The target is the Peptidase A2 domain-containing protein from Streptomyces.

Target sequence: MVGDRDDPSASRTSPGAARDVPLRVIERDGRTLAFVPVSIEGRGPFSFALDTGASTSVVGEEVADRVGLERTGERRSVSGIIGTGEVPVARVDRWEVGEIRLDPGEVTVIDLGPPRGSRGIQGLLGSDVLSDFGSITVDYDDGTLTLPAT

Starting binder sequence: DDDDEEYELVSPEVIKSKSLKKLKKIIKKFKKKYDIEEAYAISGNDAILKFFDPKNGQDIYLYLFEDGEYIDKKGKLRTKYSLVIESYKSKNQ

Structure prediction before any mutation:
């Protein structure tokens, strides 16, 4: 008979993992990028960069087309380092960061380049999403983004 | 305002500069040369511009972003920038 000492420890160490999201840290062109897996409409995961400087989250055009995101017909002004432009808006009904469901909402759609290009960015997860969690914790050493439960 | 960097549209190319104005001049040259597809400025602290070169069948992406900081001669914290130029050939070109 095998001892039962491991069962209490195993059950006790599992609950926290549901709130942890794998974080991939990449140094590129002297810049540190943090990527998280985002699934959209049951497809993916896609590599999204965390970008708290983005007030609205972005889905790459190739991703939006692949998953069939519905464009709302709205265009939204986006201001940045090079000036202001207008980009399409799409609706996302079901999406997750890691295994954590995000609220349905609107995203902008921008051609971020080929998915396997040198930047490899398929989307940007912005403050519109991240601020809803209140506090977030990024552990660059362990490669983990920790979000509180909704 | 010197053009101290001559470049050919080869991919990938990274141009680092303390001068955002210099990088914007390079973008303006692309807008003048490749006025086939509209360039669009994008969210956050980053800008992404897309051009198409019909002569060579290439999609050309320009990524402009803040790329670190430095201390100037007066001790003030300043921003550095990078412009990444990537060209991707269309099939059959």
């Amino acid at each position: 008979m095998v001892g039962d000492r491991d069962d209490p420890s195993a059950s006790r160490t599992s609950p926290g993992a549901a709130r942890d999201v794998p974080l991939r840290v990449i140094e590129r062109d002297g810049r540190t990028l943090a990527f998280v897996p985002v699934s959209i409409e049951g497809r993916g995961p896609f590599s999204f960069a965390l970008d708290t400087g983005a007030s609205t989250s972005v889905v790459g055009e190739e991703v939006a087309d692949r998953v069939g995101l519905e464009r709302t017909g709205e265009r939204r002004s986006v201001s940045g380092i090079i000036g202001t432009g207008e980009v399409p808006v799409a609706r996302v009904d079901r999406w997750e960061v890691g295994e954590i469901r995000l609220d349905p909402g609107e995203v902008t759609v921008i051609d971020l380049g080929p998915p396997r290009g040198s930047r490899g960015i398929q989307g940007l997860l912005g403050s519109d999403v991240l601020s809803d969690f209140g506090s977030i914790t990024v552990d660059y050493d362990d490669g983990t983004l920790t979000l509180p439960a909704t | 305002d010197d053009d101290d960097e001559e470049y050919e549209l080869v991919s990938p190319e990274v141009i680092k500069s303390k001068s955002l104005k210099k990088l914007k001049k390079i973008i303006k040259k692309f807008k003048k040369k490749y006025d086939i597809e509209e360039a669009y400025a994008i969210s956050g602290n980053d800008a992404i511009l897309k051009f198409f070169d019909p002569k060579n069948g290439q999609d050309i992406y320009l990524y402009l972003f803040e790329d670190g900081e430095y201390i100037d001669k007066k001790g003030k914290l300043r921003t550095k920038y990078s412009l990444v130029i990537e060209s991707y050939k269309s099939k059959n070109q």

Every structure and effect described here is a computational prediction, with no laboratory measurement behind it.

## Variant 1

With the binder substitutions Tyr63→Arg and Tyr88→Trp, predicted binding deteriorates relative to the starting design, which remains the running best. Originally, Tyr63 in strand 5 hydrogen-bonds to the backbone of target Leu112 and rests against target Arg119, while Tyr88 in strand 6 meets target Pro114 and Gly117. The variant cannot be placed reliably. Repulsion from target Arg119 is plausible, but the bulkier tryptophan could also be responsible.

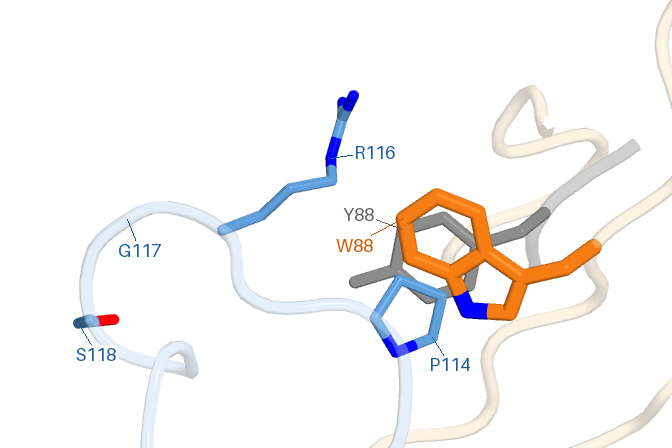
Tyr88→Trp, with the old side chain in gray, the new one in orange, and target Pro114, Arg116, Gly117 and Ser118 in blue. Each close-up shows one of several predicted models, with close polar atoms joined by dashes; only those that persist from model to model count as bonds in the text.

## Variant 2

Set against the running best, the Val14→Pro variant is indistinguishable in predicted binding. In strand 2, valine only grazes target Asp29, whereas proline sits against it. The closer contact brings no evident benefit, and valine stays.

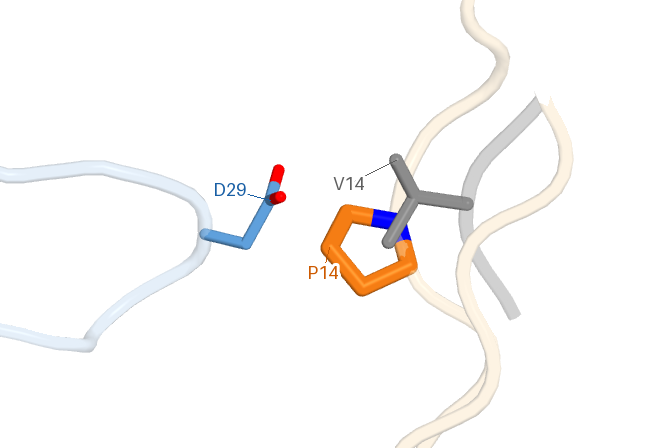
Val14→Pro beside target Asp29.

## Variant 3

With Asp46→Tyr and Tyr61→Arg, predicted binding goes down. Binder Asp46, in strand 4, forms a salt bridge with target Arg31 but lies near the like charge of target Asp51. Binder Tyr61, in strand 5, hydrogen-bonds to target Asp111 and covers target Gly113 and Pro114. Losing either set of interactions could matter, but the variant's placement is too uncertain to say. Neither substitution is kept.

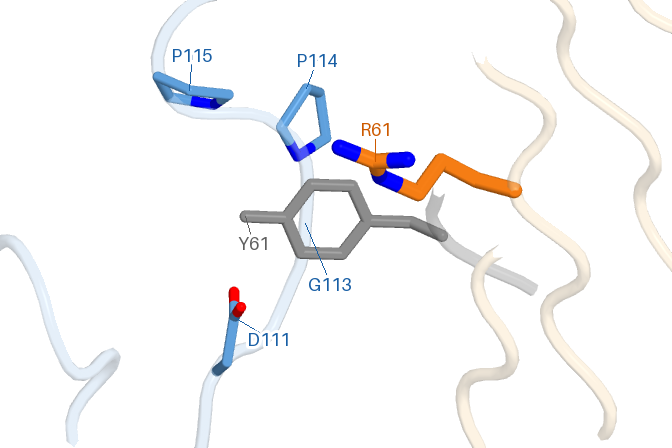
Tyr61→Arg with target Asp111, Gly113, Pro114 and Pro115.

## Variant 4

For Glu66→Tyr and Glu86→Ile, the takeaway is that modelled binding holds steady. Position 66 in strand 5, previously without a stable contact, now reaches target Gly53. Position 86 in strand 6 trades a hydrogen bond to target Ser118 for nonpolar contact with target Ile121. The binder also shifts, bringing its Tyr61 against target Leu112 and its Tyr88 away from target Gly117. Gains and losses appear to cancel, and the running best is unchanged.

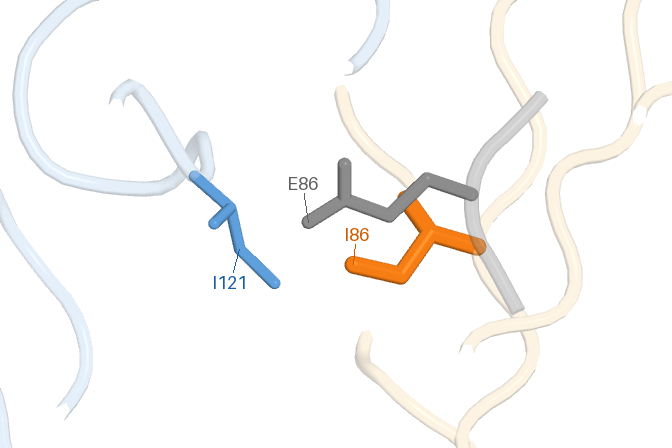
Glu86→Ile near target Ile121, with the old binder superimposed on the new pose.

## Variant 5

The variant carrying Ile42→Val, Asp46→Leu and Ser87→Thr is superior to the running best in predicted binding. In a binder loop, Ile42 only skims target Val78 and Ile110, while the smaller valine settles against target Ile110 and Leu124. Leu46 gives up the salt bridge to target Arg31 but removes a negative charge near target Asp51. Position 87, in strand 6, has no lasting contact before or after.

Nearby, binder Ser43 gains a hydrogen bond to target Asp51, and binder Gly44 pairs backbone to backbone with target Gly53. Better fit and less repulsion may together seat the loop, though no substitution is isolated. All three are carried forward.

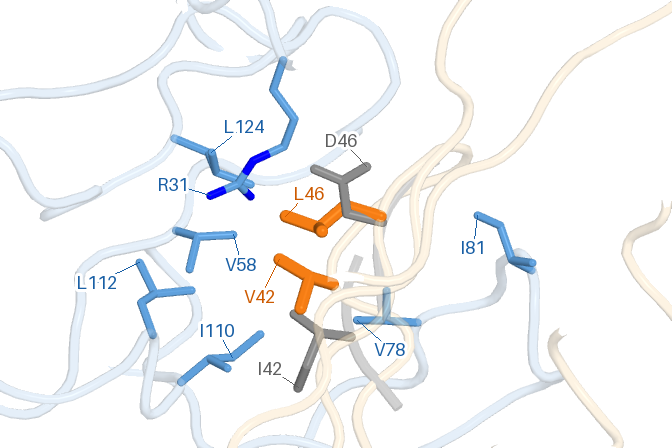
Ile42→Val and Asp46→Leu among target residues including Arg31, Ile81, Ile110 and Leu124.

## Variant 6

Predicted binding falls sharply with Val42→Tyr and Asn45→Tyr, and both are discarded. In the running best, Val42 fits against target Ile110 and Leu124, and Asn45 brushes target Asp51 and Ile81. No dependable arrangement emerges for the variant, possibly because this loop lacks room for one or both rings.

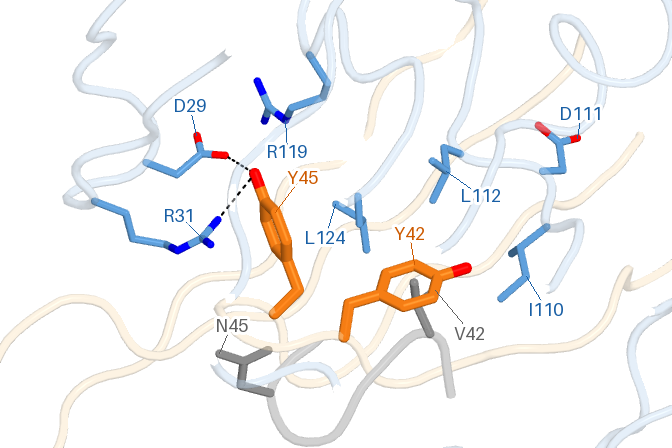
Val42→Tyr and Asn45→Tyr with target residues including Arg31, Ile110, Leu112 and Leu124.

## Variant 7

Under Gly44→Leu, Lys50→Asn and Phe65→Asp, computed binding deteriorates. Loop position 44 loses its backbone hydrogen bond to target Gly53, and position 50 in strand 4 loses its salt bridge to target Asp111. In strand 5, Asp65 replaces ring packing against target Arg31 with salt bridges to target Arg31 and Arg119. The new charge pairs apparently fail to cover the combined losses, and the running best stands.

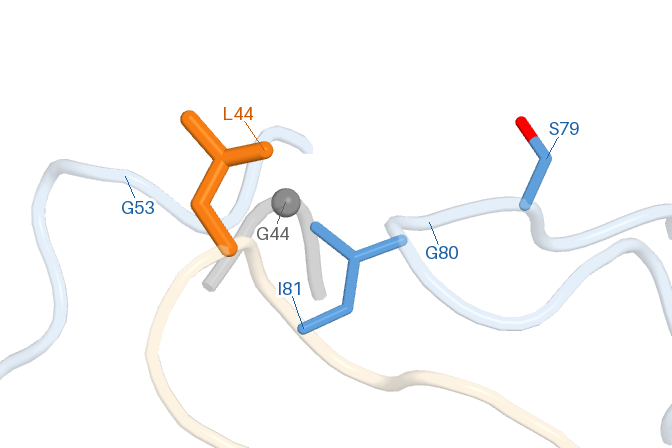
Gly44→Leu with target Gly53, Ser79, Gly80 and Ile81.

## Variant 8

Compared with the running best, the Ser43→Gly, Ile48→Tyr and Tyr61→Leu variant is predicted to bind far more weakly and is dropped. It removes the hydroxyls through which binder Ser43 and Tyr61 bond to target Asp51 and Asp111, respectively. It also puts a large ring where Ile48, in strand 4, meets target Leu112. Any of these could hurt, and the variant yields no trustworthy structure to distinguish them.

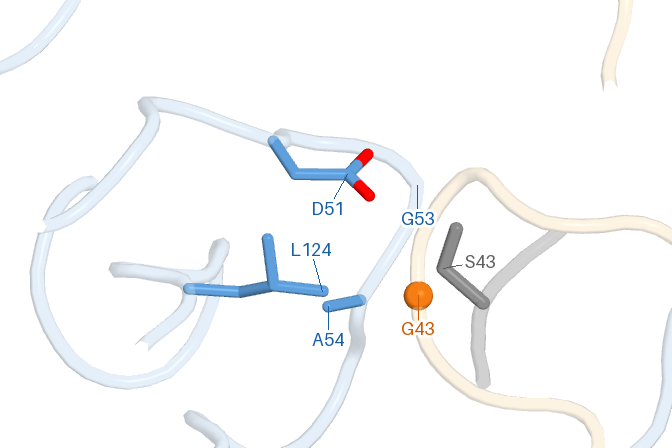
Ser43→Gly with target Asp51, Gly53, Ala54 and Leu124, the variant overlaid on the earlier design's pose.

## Variant 9

With Ala39→Tyr and Asp67→Leu, predicted binding improves. Ala39, in strand 3, has no consistent contact, but tyrosine reaches target Ile82 and hydrogen-bonds to the backbone of target Gly83. In strand 5, Leu67 lies against target Arg31, which aspartate scarcely reached. Binder Lys24 meanwhile exchanges its hydrogen bond to the backbone of target Ile81 for packing against target Ile82. Fuller coverage of the target probably explains the gain, and both substitutions are carried forward.

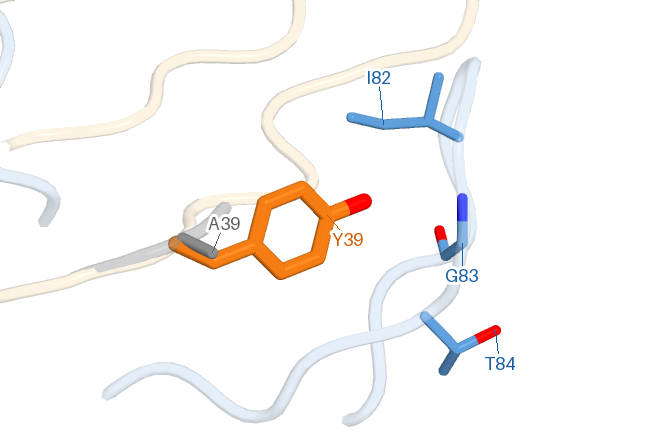
Ala39→Tyr beside target Ile82, Gly83 and Thr84.

## Variant 10

Modelled binding goes up with Ala47→Ser. In strand 4, alanine rests against target Ile82, whereas serine hydrogen-bonds to the backbone of target Ile81. Binder Val42 also gains contact with target Leu112, and binder Leu67 with target Gly30. The gain belongs to this lone substitution, likely because a small hydroxyl can satisfy a polar backbone group in an otherwise hydrophobic target loop. Ser47 joins the running best.

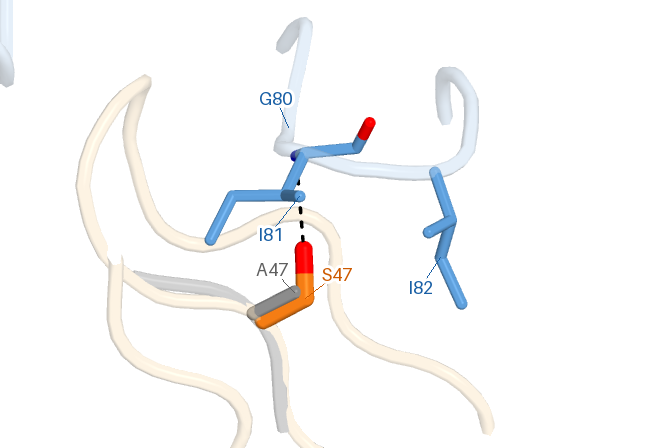
Ala47→Ser beside target Gly80, Ile81 and Ile82.

## Variant 11

The Tyr63→Glu variant is inferior to the running best in predicted binding. Glutamate forms a salt bridge with target Arg119 but forfeits tyrosine's hydrogen bond to the backbone of target Leu112. Other contacts also lapse, including that of binder Phe65 with target Ile121. Tyrosine's reach and shape seem to matter more here than complementary charge, and it is retained.

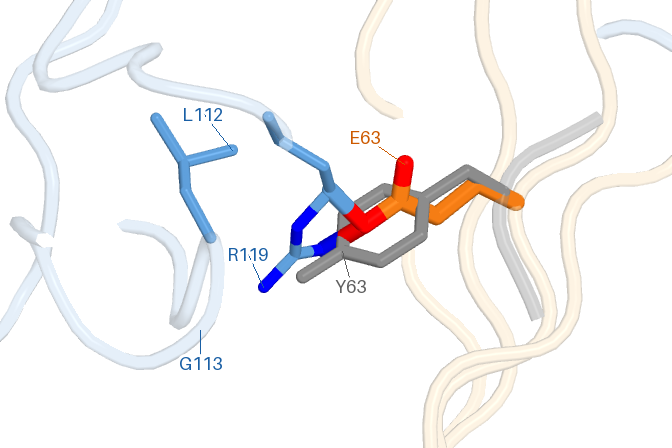
Tyr63→Glu with target Leu112, Gly113 and Arg119.

## Variant 12

For Tyr40→His and Phe65→Ile, the result is weaker predicted binding. In strand 3, histidine preserves tyrosine's contacts with target Ile110 and Asp111. Ile65, however, loses the ring's contacts with target Arg31 and Ile121, and binder Glu38 ends up near the like charge of target Asp111. The contacts point toward position 65, although a cost from histidine cannot be excluded. Neither substitution is kept.

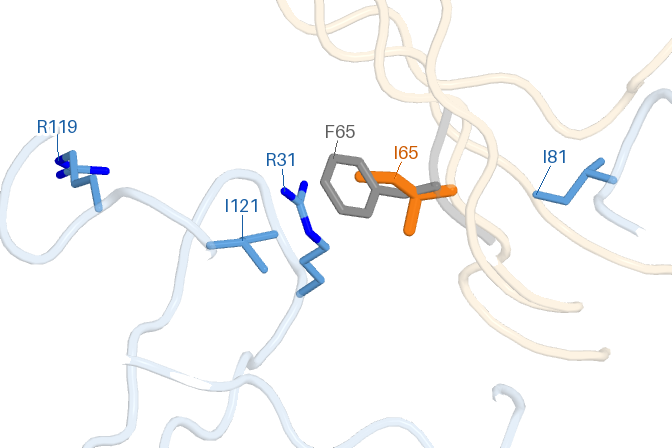
Phe65→Ile with target Arg31, Ile81, Arg119 and Ile121.

## Variant 13

With Phe65→Trp, computed binding stays put. Tryptophan maintains the contacts with target Arg31 and Ile121 and extends to target Leu33, while binder Leu67 loses touch with target Gly30. Either aromatic ring appears to suit this patch of arginine and nonpolar side chains. The running best keeps phenylalanine.

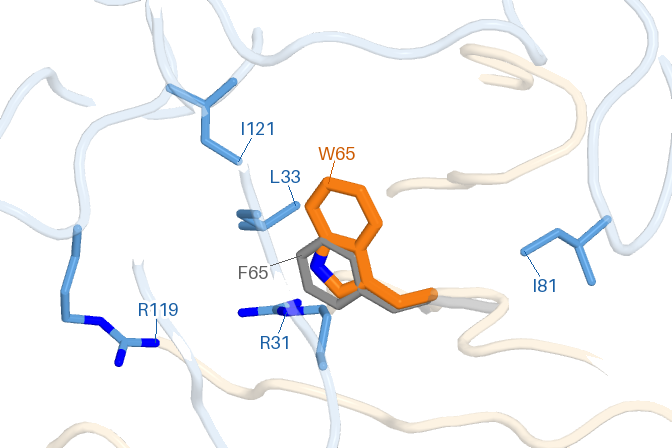
Phe65→Trp with target Arg31, Leu33, Ile81, Arg119 and Ile121.

## Variant 14

Set against the running best, the Ala41→Pro, Gly44→Lys and Leu49→Phe variant shows superior predicted binding. Pro41 retains alanine's contacts with target Val78 and Thr84, swaps target Ser79 for Gly85, and may stiffen the binder loop. Lys44 keeps the backbone hydrogen bond to target Gly53 and adds packing there, so that bond does not require glycine in the binder. In strand 4, Phe49 lies against target Ile82, which leucine hardly reached. Each could contribute, and all three are carried forward.

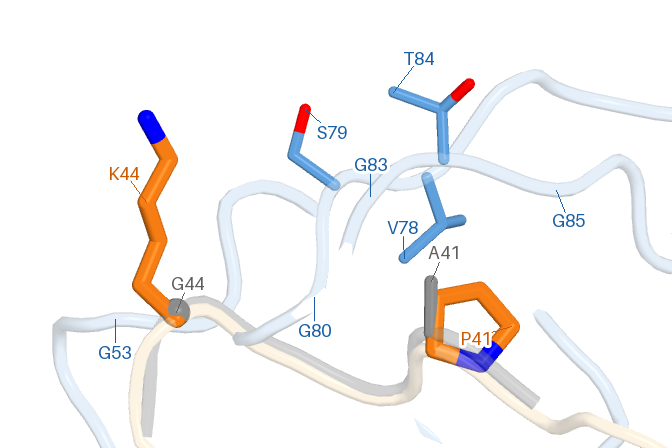
Ala41→Pro and Gly44→Lys with target residues including Gly53, Val78, Thr84 and Gly85.

## Variant 15

Predicted binding deteriorates with Phe49→Val and Tyr61→Met. The short valine nearly loses contact with target Ile82. Methionine lacks tyrosine's hydrogen bond to target Asp111 and its packing against target Pro114, and only grazes target Leu112 and Gly113. New contacts elsewhere, including a salt bridge from binder Glu86 to target Arg28, apparently do not compensate. Both aromatic residues stay.

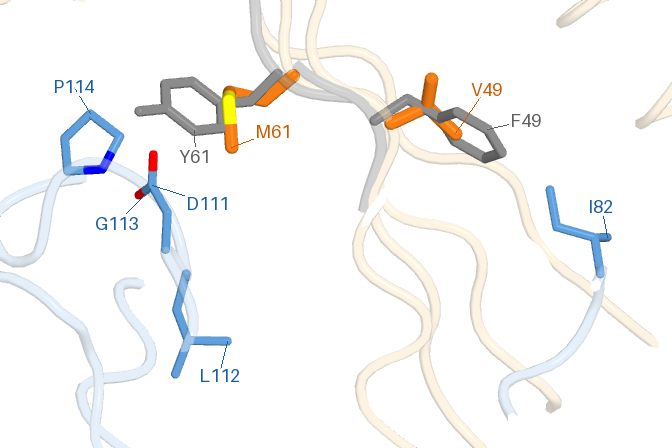
Tyr61→Met and Phe49→Val with target Ile82, Asp111, Leu112, Gly113 and Pro114.

## Variant 16

With Ser47→Ala and Phe65→Glu, expected binding goes down. Alanine removes the hydrogen bond to the backbone of target Ile81, undoing the substitution favored in variant 10. Glu65 forms salt bridges with target Arg31 and Arg119 but surrenders the ring's packing across target Arg31, Leu33, Ser118 and Ile121. As in variant 7, charge pairing may be a poor exchange for that surface, though neither variant tests it alone. The running best is unchanged.

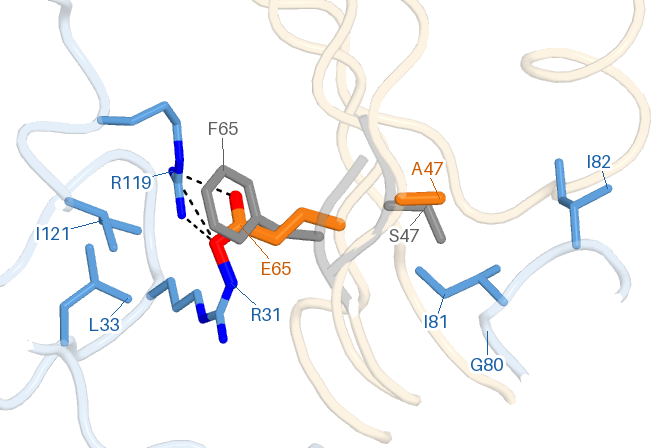
Phe65→Glu and Ser47→Ala with target residues including Arg31, Leu33, Ile81, Arg119 and Ile121.

## Variant 17

The Ile27→Ala variant is indistinguishable from the running best in modelled binding. In helix 1, isoleucine makes only glancing contact with target Ile82, and alanine has no persistent partner. A salt bridge appears between binder Asp3 and target Arg66, with no obvious link to the substitution. Position 27 seems peripheral, and alanine is not adopted.

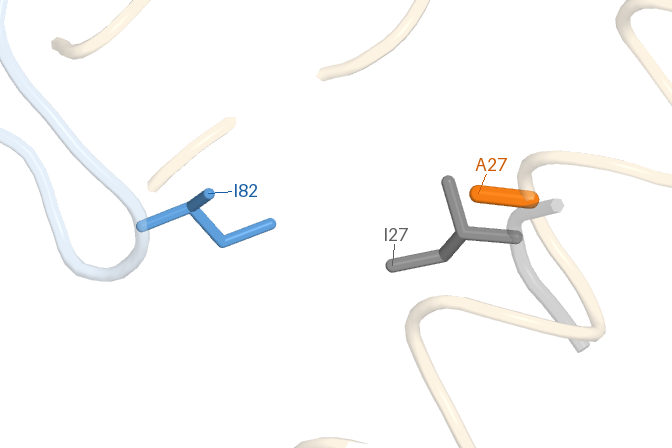
Ile27→Ala near target Ile82.

## Variant 18

For Pro41→Asp and Phe65→Ala, the takeaway is that predicted binding worsens. Asp41 stays against target Val78 and Thr84 and adds a hydrogen bond to the backbone of target Gly85. Ala65 retains contact only with target Arg31, binder Val42 loses target Leu124, and binder Tyr63 loses target Gly117 and Ser118. The missing ring, a looser loop or both could account for the decline. Neither substitution is kept.

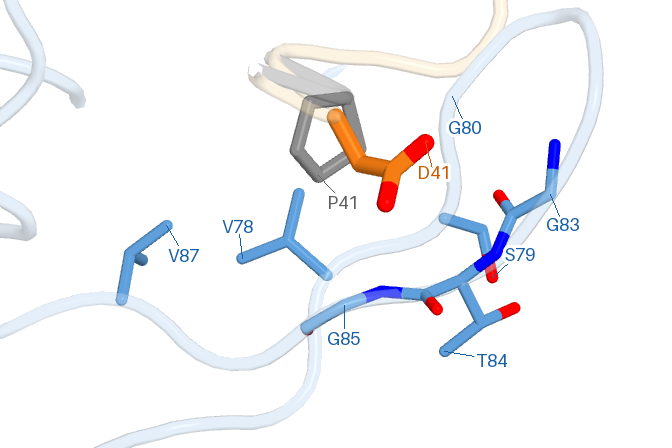
Pro41→Asp with target residues including Val78, Gly80, Gly83, Thr84 and Gly85.

## The overall best design

Variant 14 is the overall best, with predicted binding far better than the starting design's and a confidently modelled interface. It carries Ala39→Tyr, Ala41→Pro, Ile42→Val, Gly44→Lys, Asp46→Leu, Ala47→Ser, Leu49→Phe, Asp67→Leu and Ser87→Thr.

Final binder sequence: DDDDEEYELVSPEVIKSKSLKKLKKIIKKFKKKYDIEEYYPVSKNLSIFKFFDPKNGQDIYLYLFELGEYIDKKGKLRTKYSLVIETYKSKNQ

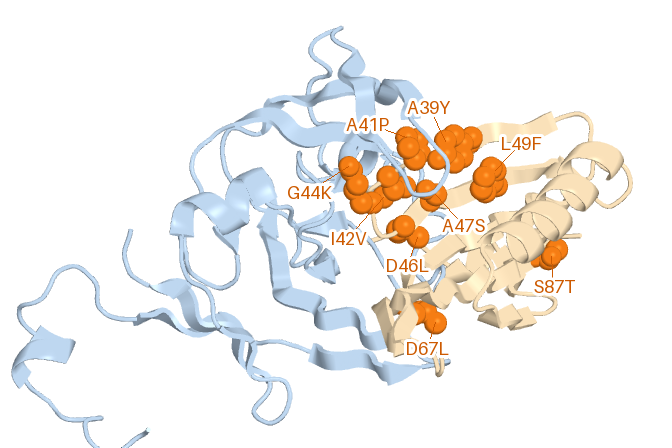
The final complex, with the target in pale blue, the binder in pale orange, and side chains that differ from the start as orange spheres.

## What the predictions favor

The predictions favor aromatic side chains along binder strand 5: Tyr61 bonding to target Asp111, Tyr63 bonding to the backbone of target Leu112, and phenylalanine or tryptophan at 65 covering target Arg31 and Ile121. Alongside them, the best design has binder Tyr40, Ile48 and Lys50 engaging target residues 110 to 112, and binder Leu67 against target Arg31.

The target loop from Ile81 to Gly83 appears to reward backbone hydrogen bonds combined with nonpolar cover. Binder Ser47 and Tyr39 supply the bonds, and binder Leu20, Phe49, Leu64 and Tyr81 much of the cover. Only for Ser47 is the benefit isolated.

In and beside the binder loop, the favored combination has Pro41, a compact Val42 against target Ile110 and Leu124, polar Ser43 and Asn45 facing target Asp51, a backbone at 44 that pairs with target Gly53, and an uncharged Leu46.

The predictions argue against glutamate at binder position 63. On the less direct evidence of combined substitutions, they also discourage replacing Tyr61, putting bulky rings at both 42 and 45, and giving up the aromatic ring at 65, even in exchange for salt bridges.